# Mutating a nanobody against a Gracilibacteria ferritin/DPS domain protein

A helical glutamate, hydrogen-bonded by four residues of the starting nanobody, was the most distinctive feature of this site on a ferritin/DPS domain-containing protein from unclassified Candidatus Gracilibacteria. No affinities were measured: all structures and outcomes described here were computed.

Target sequence: MQTLNRLNHIIADMTVLAQKTRLCHWNVEGPGFLDYHEFFGELYDFFSDEVDEFAERIRALNAYPVATYAKMLEISHFKEEETIPSSKMVAVLLEDIETMANEIRSWIPDEDDAITQDMYIGLVTTLDKKVWMLRAMTKPGVQ

Starting nanobody: EVQLVESGGGLVQAGGSLRLSCVASGIDVDDASLAWYRQPPGNERDWVATIGIYNTVYADSVKGRFTVSRDNAKNTLYLQMNSLEPEDTATYYCWDNLDSIWGQGTLVTVSS

A model of the two together, with the target as the first chain:
Amino acid sequence: MQTLNRLNHIIADMTVLAQKTRLCHWNVEGPGFLDYHEFFGELYDFFSDEVDEFAERIRALNAYPVATYAKMLEISHFKEEETIPSSKMVAVLLEDIETMANEIRSWIPDEDDAITQDMYIGLVTTLDKKVWMLRAMTKPGVQ
Amino acid sequence: EVQLVESGGGLVQAGGSLRLSCVASGIDVDDASLAWYRQPPGNERDWVATIGIYNTVYADSVKGRFTVSRDNAKNTLYLQMNSLEPEDTATYYCWDNLDSIWGQGTLVTVSS
């Protein structure tokens, strides 16, 4: 069922991104540390919470969600990172989150299950906000 | 400053192929997060594919038919479009995610 495959893809992507943002939260250094540390912390919590929401949607559809990290890594487009330099953390997350938002947005027009379609719209709405915030962080500030 | 210039658009019959180019200046395509979008006549701009630093991902509507690639020597991003359908008719844009820069677009018309 295409709907179930897409929901599992979201779960896998968000699981990989939760860990990637957790890595950023742990390891960020330099000017602005407290702001970045807090933002990355909130971001990985967001991904973790959304995994639960989408897994429960699969259960409500009388199916079982993907449950192992090995299978999630096979499904996800996103690569794990052992290290990310602090200067690259925002750029890495911006690309990943914008890519995920674009892919999910492209599913909205042909999702036949109205409740799942609404969940896609809600997630993309929030992801677009994260993209805006991350992109703003890449700009030179007021000096 | 970053500039992106698309080219290679034109009229092509359904089932045909076309390769679009996006020549970059002010950035290295090897280090850039780039994407292709398209705007069908009278519609919003739709994402086609990302060729980023870390990801290469395609919209479902083009998977298996379109391929993105880079040529670092020419500082150029390519979109190879095969098995074209009339629904692929659009202005195609190159996008630089990190710099928030669009190209000017190149028109592709697919006739039935």

Residues were numbered sequentially along each chain, without an antibody numbering scheme. The glutamate, target E95, was held by binder S33 in CDR1 and by I53, Y54 and N55 in CDR2. CDR3 reached toward target E98, R135 and K139, while the framework met target N102 and E103. Each mutant was built on, and compared with, the best nanobody so far, called the template.

## N97P

N97P, in CDR3, gave a far poorer predicted binder. The asparagine had hydrogen-bonded to target E98 and R135, with a further backbone bond to R135, whereas the mutant could not be placed reliably. Proline lacks an amide hydrogen and restricts the backbone, so it may have distorted the loop.

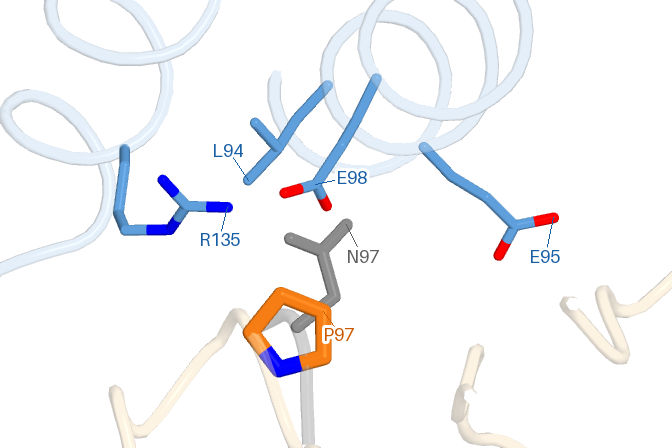
N97P laid onto the template's pose near target L94, E95, E98 and R135, with the old side chain gray, the new one orange and target residues blue. Dashes in these pictures mark polar contacts in a single prediction; the text follows the consensus of the predictions, so the two can differ.

## I53L and S100G

Together, I53L in CDR2 and S100G in CDR3 were predicted to strengthen binding. Leucine kept the backbone hydrogen bond to target E95 and added packing against it, while glycine gave up the serine's bond to target R135. Target E98 gained a hydrogen bond from binder W95 and packing from binder N97, although binder N55 left target F78. Neither mutation could be credited alone, and both entered the template.

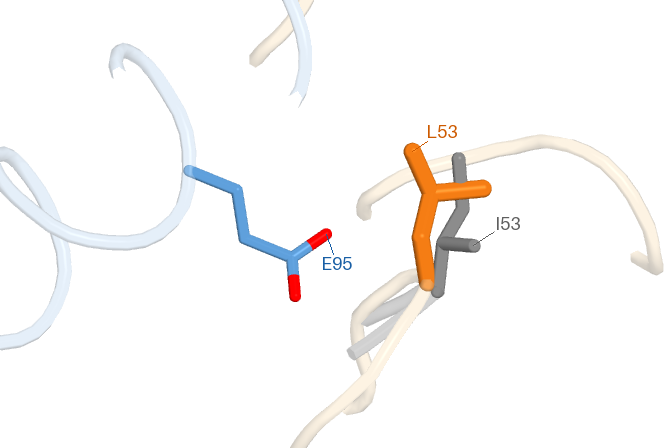
I53L beside target E95.

## T50L and L53R

With T50L and L53R, both in CDR2, computed binding went down sharply. L50 rested on target T99, which threonine had only grazed, and R53 formed a salt bridge with target E81. However, position 53 no longer packed on target E95, and binder Y54 lost its backbone bond to that glutamate and its contact with target V92. The new ion pair may have come at the cost of the loop's fit, though either mutation could have been responsible.

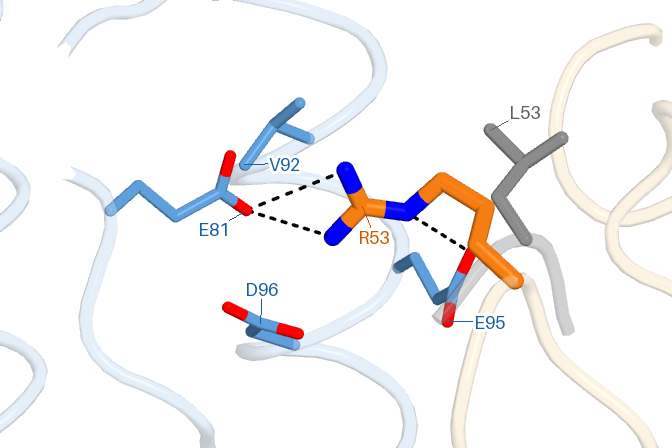
L53R among target E81, V92, E95 and D96.

## N97I

The CDR3 mutant N97I was predicted to bind more tightly and became the template. Isoleucine surrendered the side-chain hydrogen bonds to target E98 and R135 but kept the backbone bond to R135 and the packing on E98. Binder N55 also regained target F78. A nonpolar group probably suited the aliphatic part of E98 and was cheaper to remove from water than an amide.

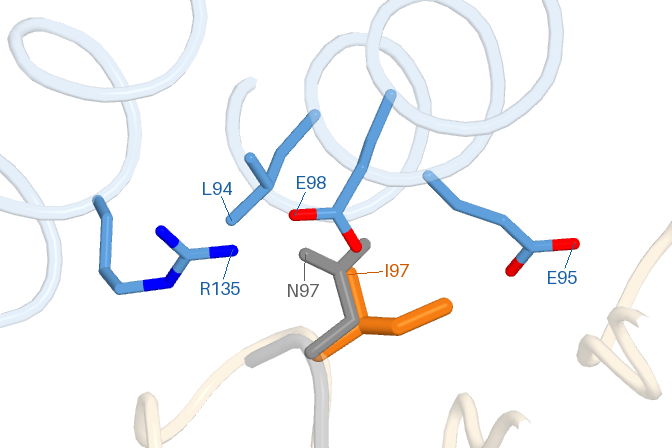
N97I with target L94, E95, E98 and R135.

## N55Y

The modelled interaction got stronger with N55Y in CDR2, and the mutation was kept. Asparagine had touched target F78 and bonded to target D96 and, through the backbone, E95. Tyrosine packed on target F78, E95 and T99 while hydrogen-bonding to both acidic residues. Its ring and hydroxyl seemed well matched to a patch combining nonpolar surface with carboxylates.

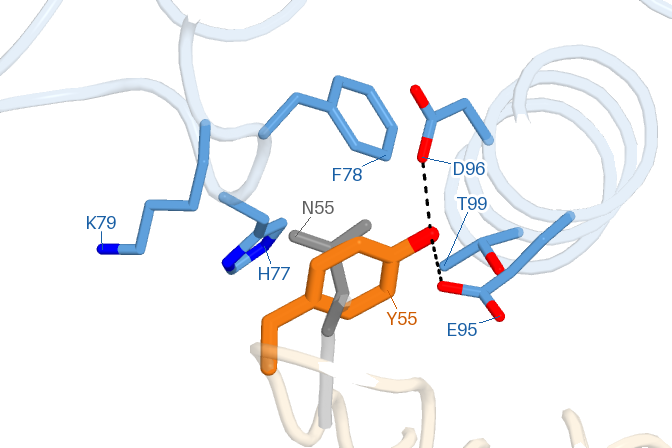
N55Y amid target H77, F78, K79, E95, D96 and T99.

## L53P

L53P was predicted to weaken binding severely. Leucine had made a backbone hydrogen bond to target E95, and no dependable pose emerged with proline. A carboxylate needs a hydrogen-bond donor, which the proline backbone cannot supply.

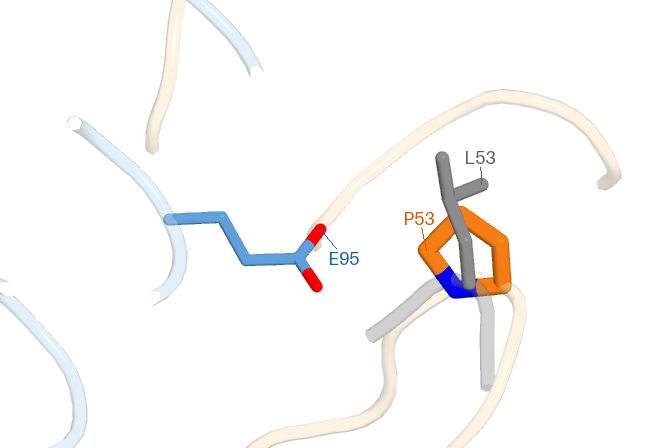
L53P laid onto the template's pose beside target E95.

## Y54R

Y54R, in CDR2, yielded a better predicted binder and was carried forward. By this stage the tyrosine only brushed K79 and E81 in a target loop. Arginine packed along K79 and formed a salt bridge with E81, its long, flexible side chain apparently reaching a surface that the ring had left largely unused.

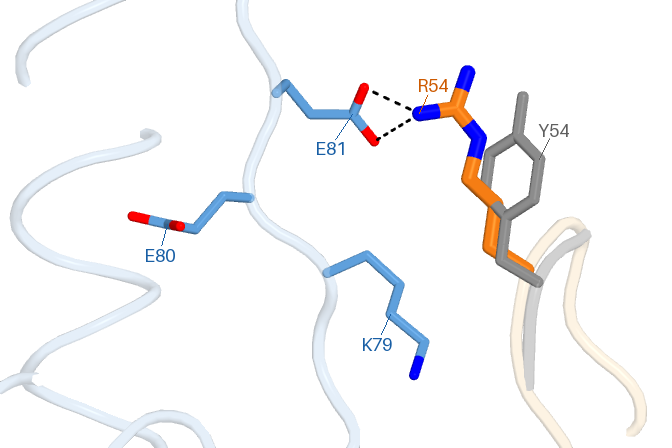
Y54R next to target K79, E80 and E81.

## Y55T

Computed binding fell steeply with Y55T. In the template, tyrosine lay against target H77, F78, E95 and T99 and bonded to E95 and D96. Threonine scarcely reached H77, the nanobody shifted, and binder R54 left target K79. A hydroxyl on so short a side chain seemed no substitute for one carried on a ring.

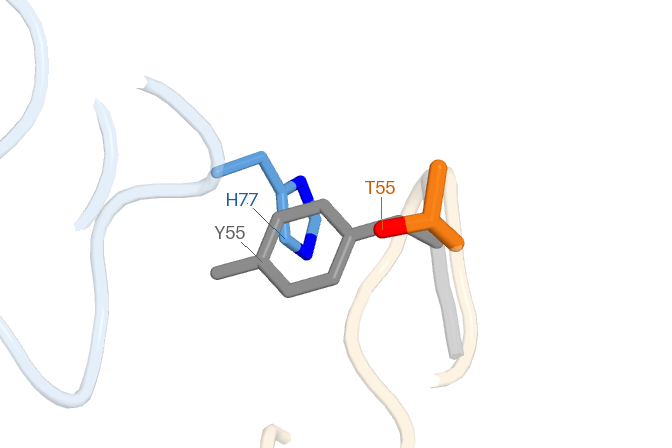
Y55T near target H77, with the old binder laid onto the new pose.

## Y55F

Y55F was predicted to bind more weakly, though by a smaller margin than Y55T. Phenylalanine preserved the packing on target F78, E95 and T99 but lost H77 and both hydrogen bonds. Since the two side chains differ only by a hydroxyl, this suggested that the ring and hydroxyl each contributed.

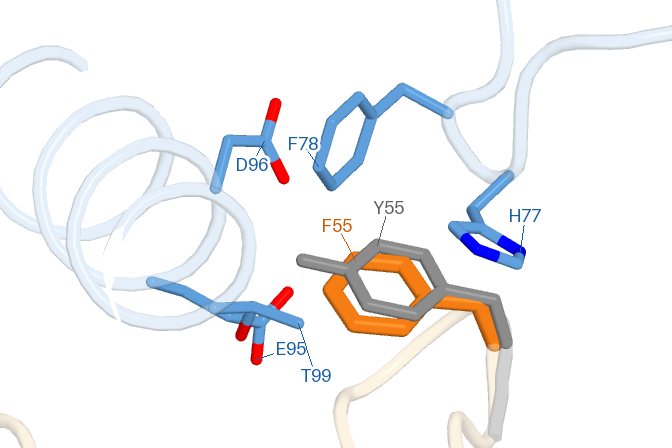
Y55F with target H77, F78, E95, D96 and T99.

## G100L

G100L, in CDR3, made the modelled interaction much weaker. Glycine had hardly contacted the target, whereas leucine packed on target R135. At the same time, binder W95 lost its packing on R135 and binder L98 left target T138. The added bulk may have displaced better contacts, or the loop may have needed glycine's conformational freedom.

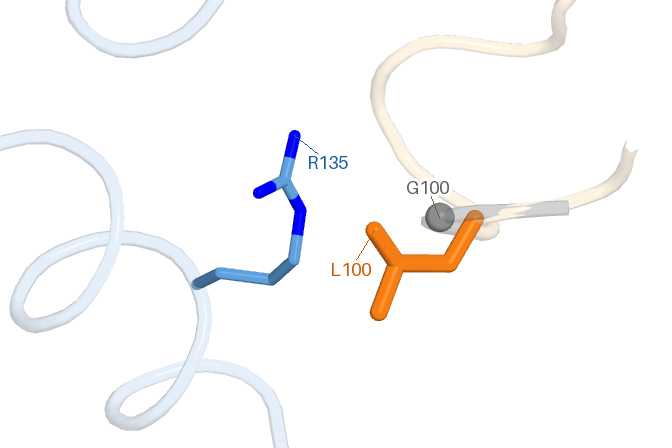
G100L beside target R135.

## T50V

The CDR2 mutant T50V was a much poorer predicted binder. Threonine had packed on target T99, but valine, despite its similar shape, gave no trustworthy pose. The contacts did not explain this, since the threonine hydroxyl had made no hydrogen bond to the target.

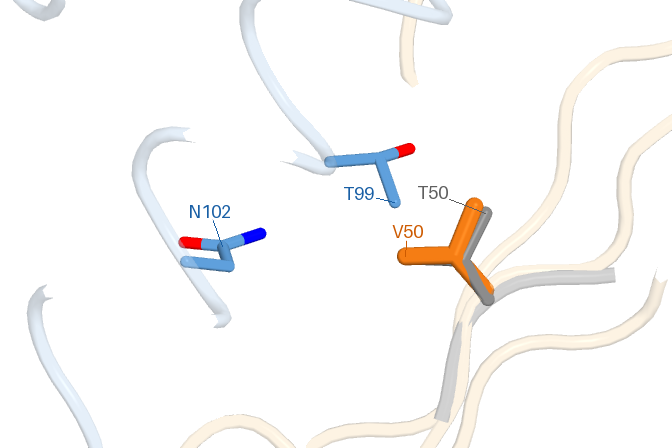
T50V laid onto the template's pose near target T99 and N102.

## G52N and Y55G

Combining G52N and Y55G in CDR2 was predicted to weaken binding greatly. G52 had been at the edge of contact with target E95, Y55 had been extensively engaged, and the mutant's placement was uncertain. Losing the tyrosine was a plausible cause, but crowding by the new asparagine could not be excluded.

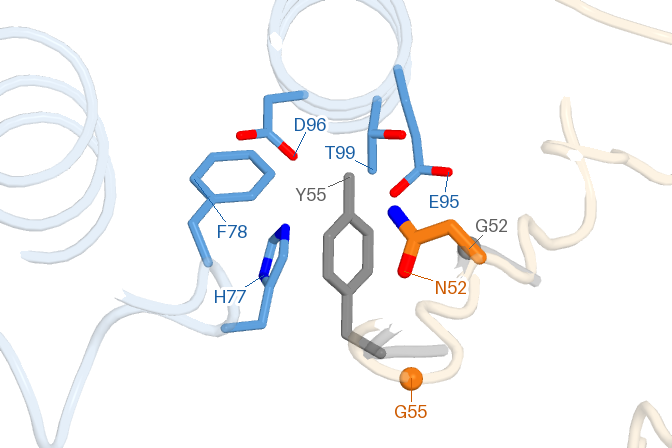
Y55G and G52N laid onto the template's pose near target H77, F78, E95, D96 and T99.

## R54L

R54L left predicted binding essentially unchanged, and the template retained arginine. Leucine exchanged the salt bridge with target E81 and the packing on K79 for packing on target E81 and V92. The charge therefore seemed dispensable when nonpolar contact took its place.

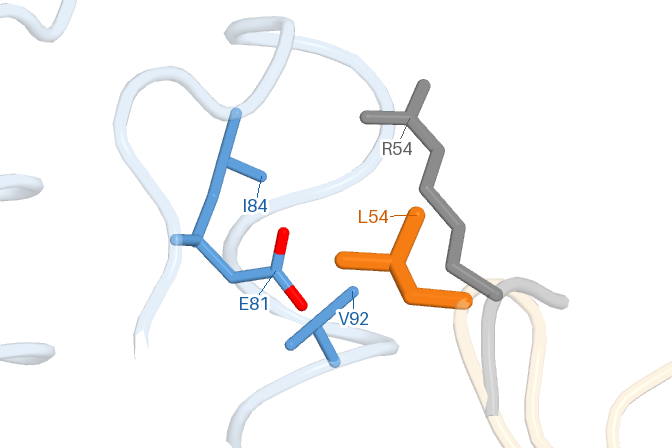
R54L near target E81, I84 and V92, with the old binder laid onto the new pose.

## Y55I and I97V

The double mutant Y55I and I97V was predicted to bind far more weakly. I55 still touched target F78 and T99 but lost H77 and all contact with E95 and D96. The shorter V97 kept its packing on target E98 and its backbone bond to R135 but no longer reached target L94. The larger losses at position 55 pointed to Y55I, although the two effects were not separated.

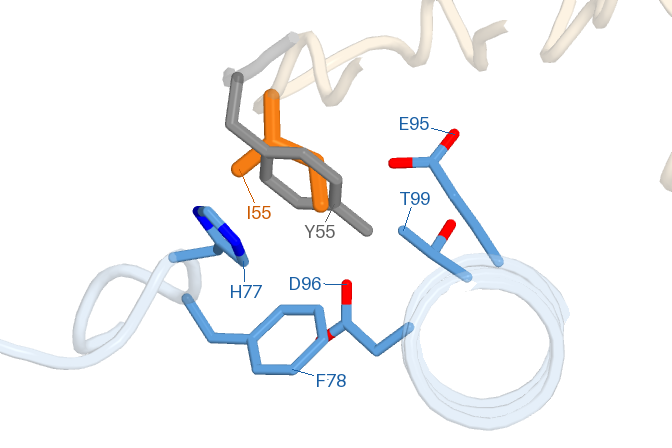
Y55I with target H77, F78, E95, D96 and T99.

## Y55H and V57M

Computed binding dropped substantially when Y55H was paired with V57M in CDR2. Histidine abandoned the tyrosine's contacts and lay against target K79, while methionine kept target H77 but exchanged T99 for F78. The nanobody moved, and binder I97 came away from target E98. A ring unable to reach the carboxylates, a longer neighbour, or both may have forced this rearrangement.

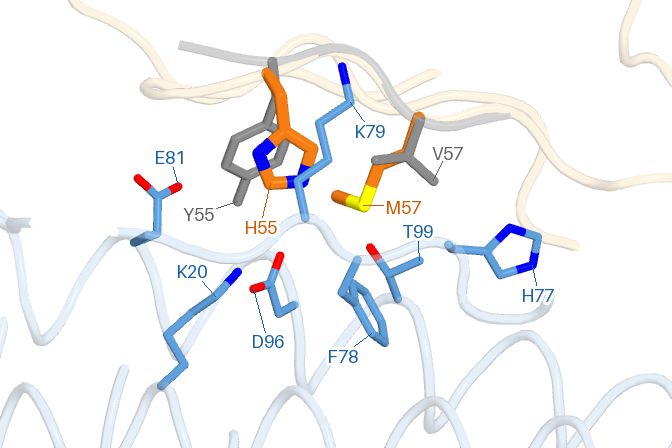
Y55H and V57M among target K20, H77, F78, K79, E81, D96 and T99, with the old binder laid onto the new pose.

## S33T

S33T, in CDR1, produced a far poorer predicted binder. Like serine, threonine both bonded to and packed on target E95. Yet binder L53 lost its backbone bond to that glutamate, and binder Y55 lost both its bond and its packing there. The extra methyl group probably disturbed the close arrangement around E95, which new contacts elsewhere did not offset.

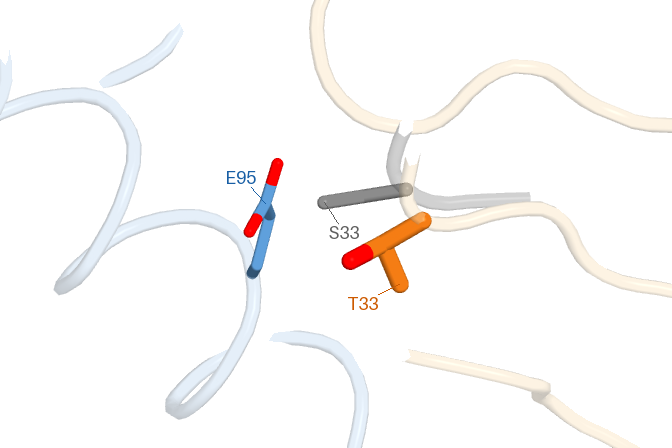
S33T beside target E95.

## I53L, Y54R, N55Y, N97I and S100G combined

The best design was the template established by Y54R, carrying five mutations in all. It was predicted to bind far more tightly than the starting nanobody, and its interface was modelled with confidence.

Final nanobody: EVQLVESGGGLVQAGGSLRLSCVASGIDVDDASLAWYRQPPGNERDWVATIGLRYTVYADSVKGRFTVSRDNAKNTLYLQMNSLEPEDTATYYCWDILDGIWGQGTLVTVSS

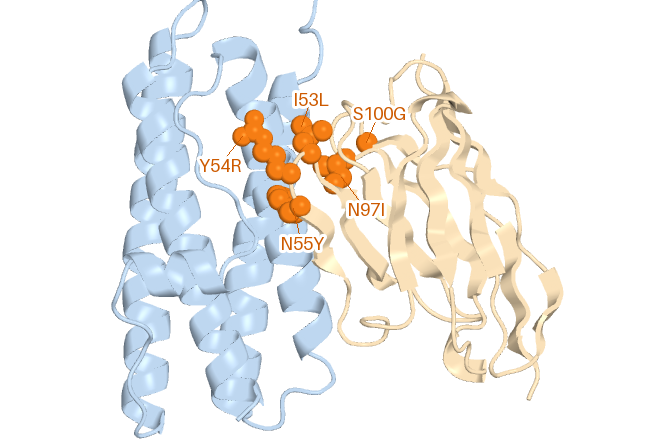
The final complex, with the target pale blue, the binder pale orange and the side chains that differ from the start as orange spheres.

The predictions favored a binder organized around target E95, with a small serine at 33, a backbone donor at 53 (here leucine) and tyrosine at 55. That tyrosine covered target H77, F78 and T99 and bonded to E95 and D96, and every mutant replacing it was a poorer predicted binder. Binder position 54, near target E81, accepted arginine or leucine about equally. In CDR3, the models preferred isoleucine at 97 against target L94 and E98, with its backbone bond to R135 intact. Framework Y37 and W47, which met target N102 and E103, were never varied.

The calculations argued against proline at 53 or 97, extra bulk at 33 or 100, and replacing the threonine at 50. New contacts generally did not help computed binding when they came at the expense of those around target E95 and R135.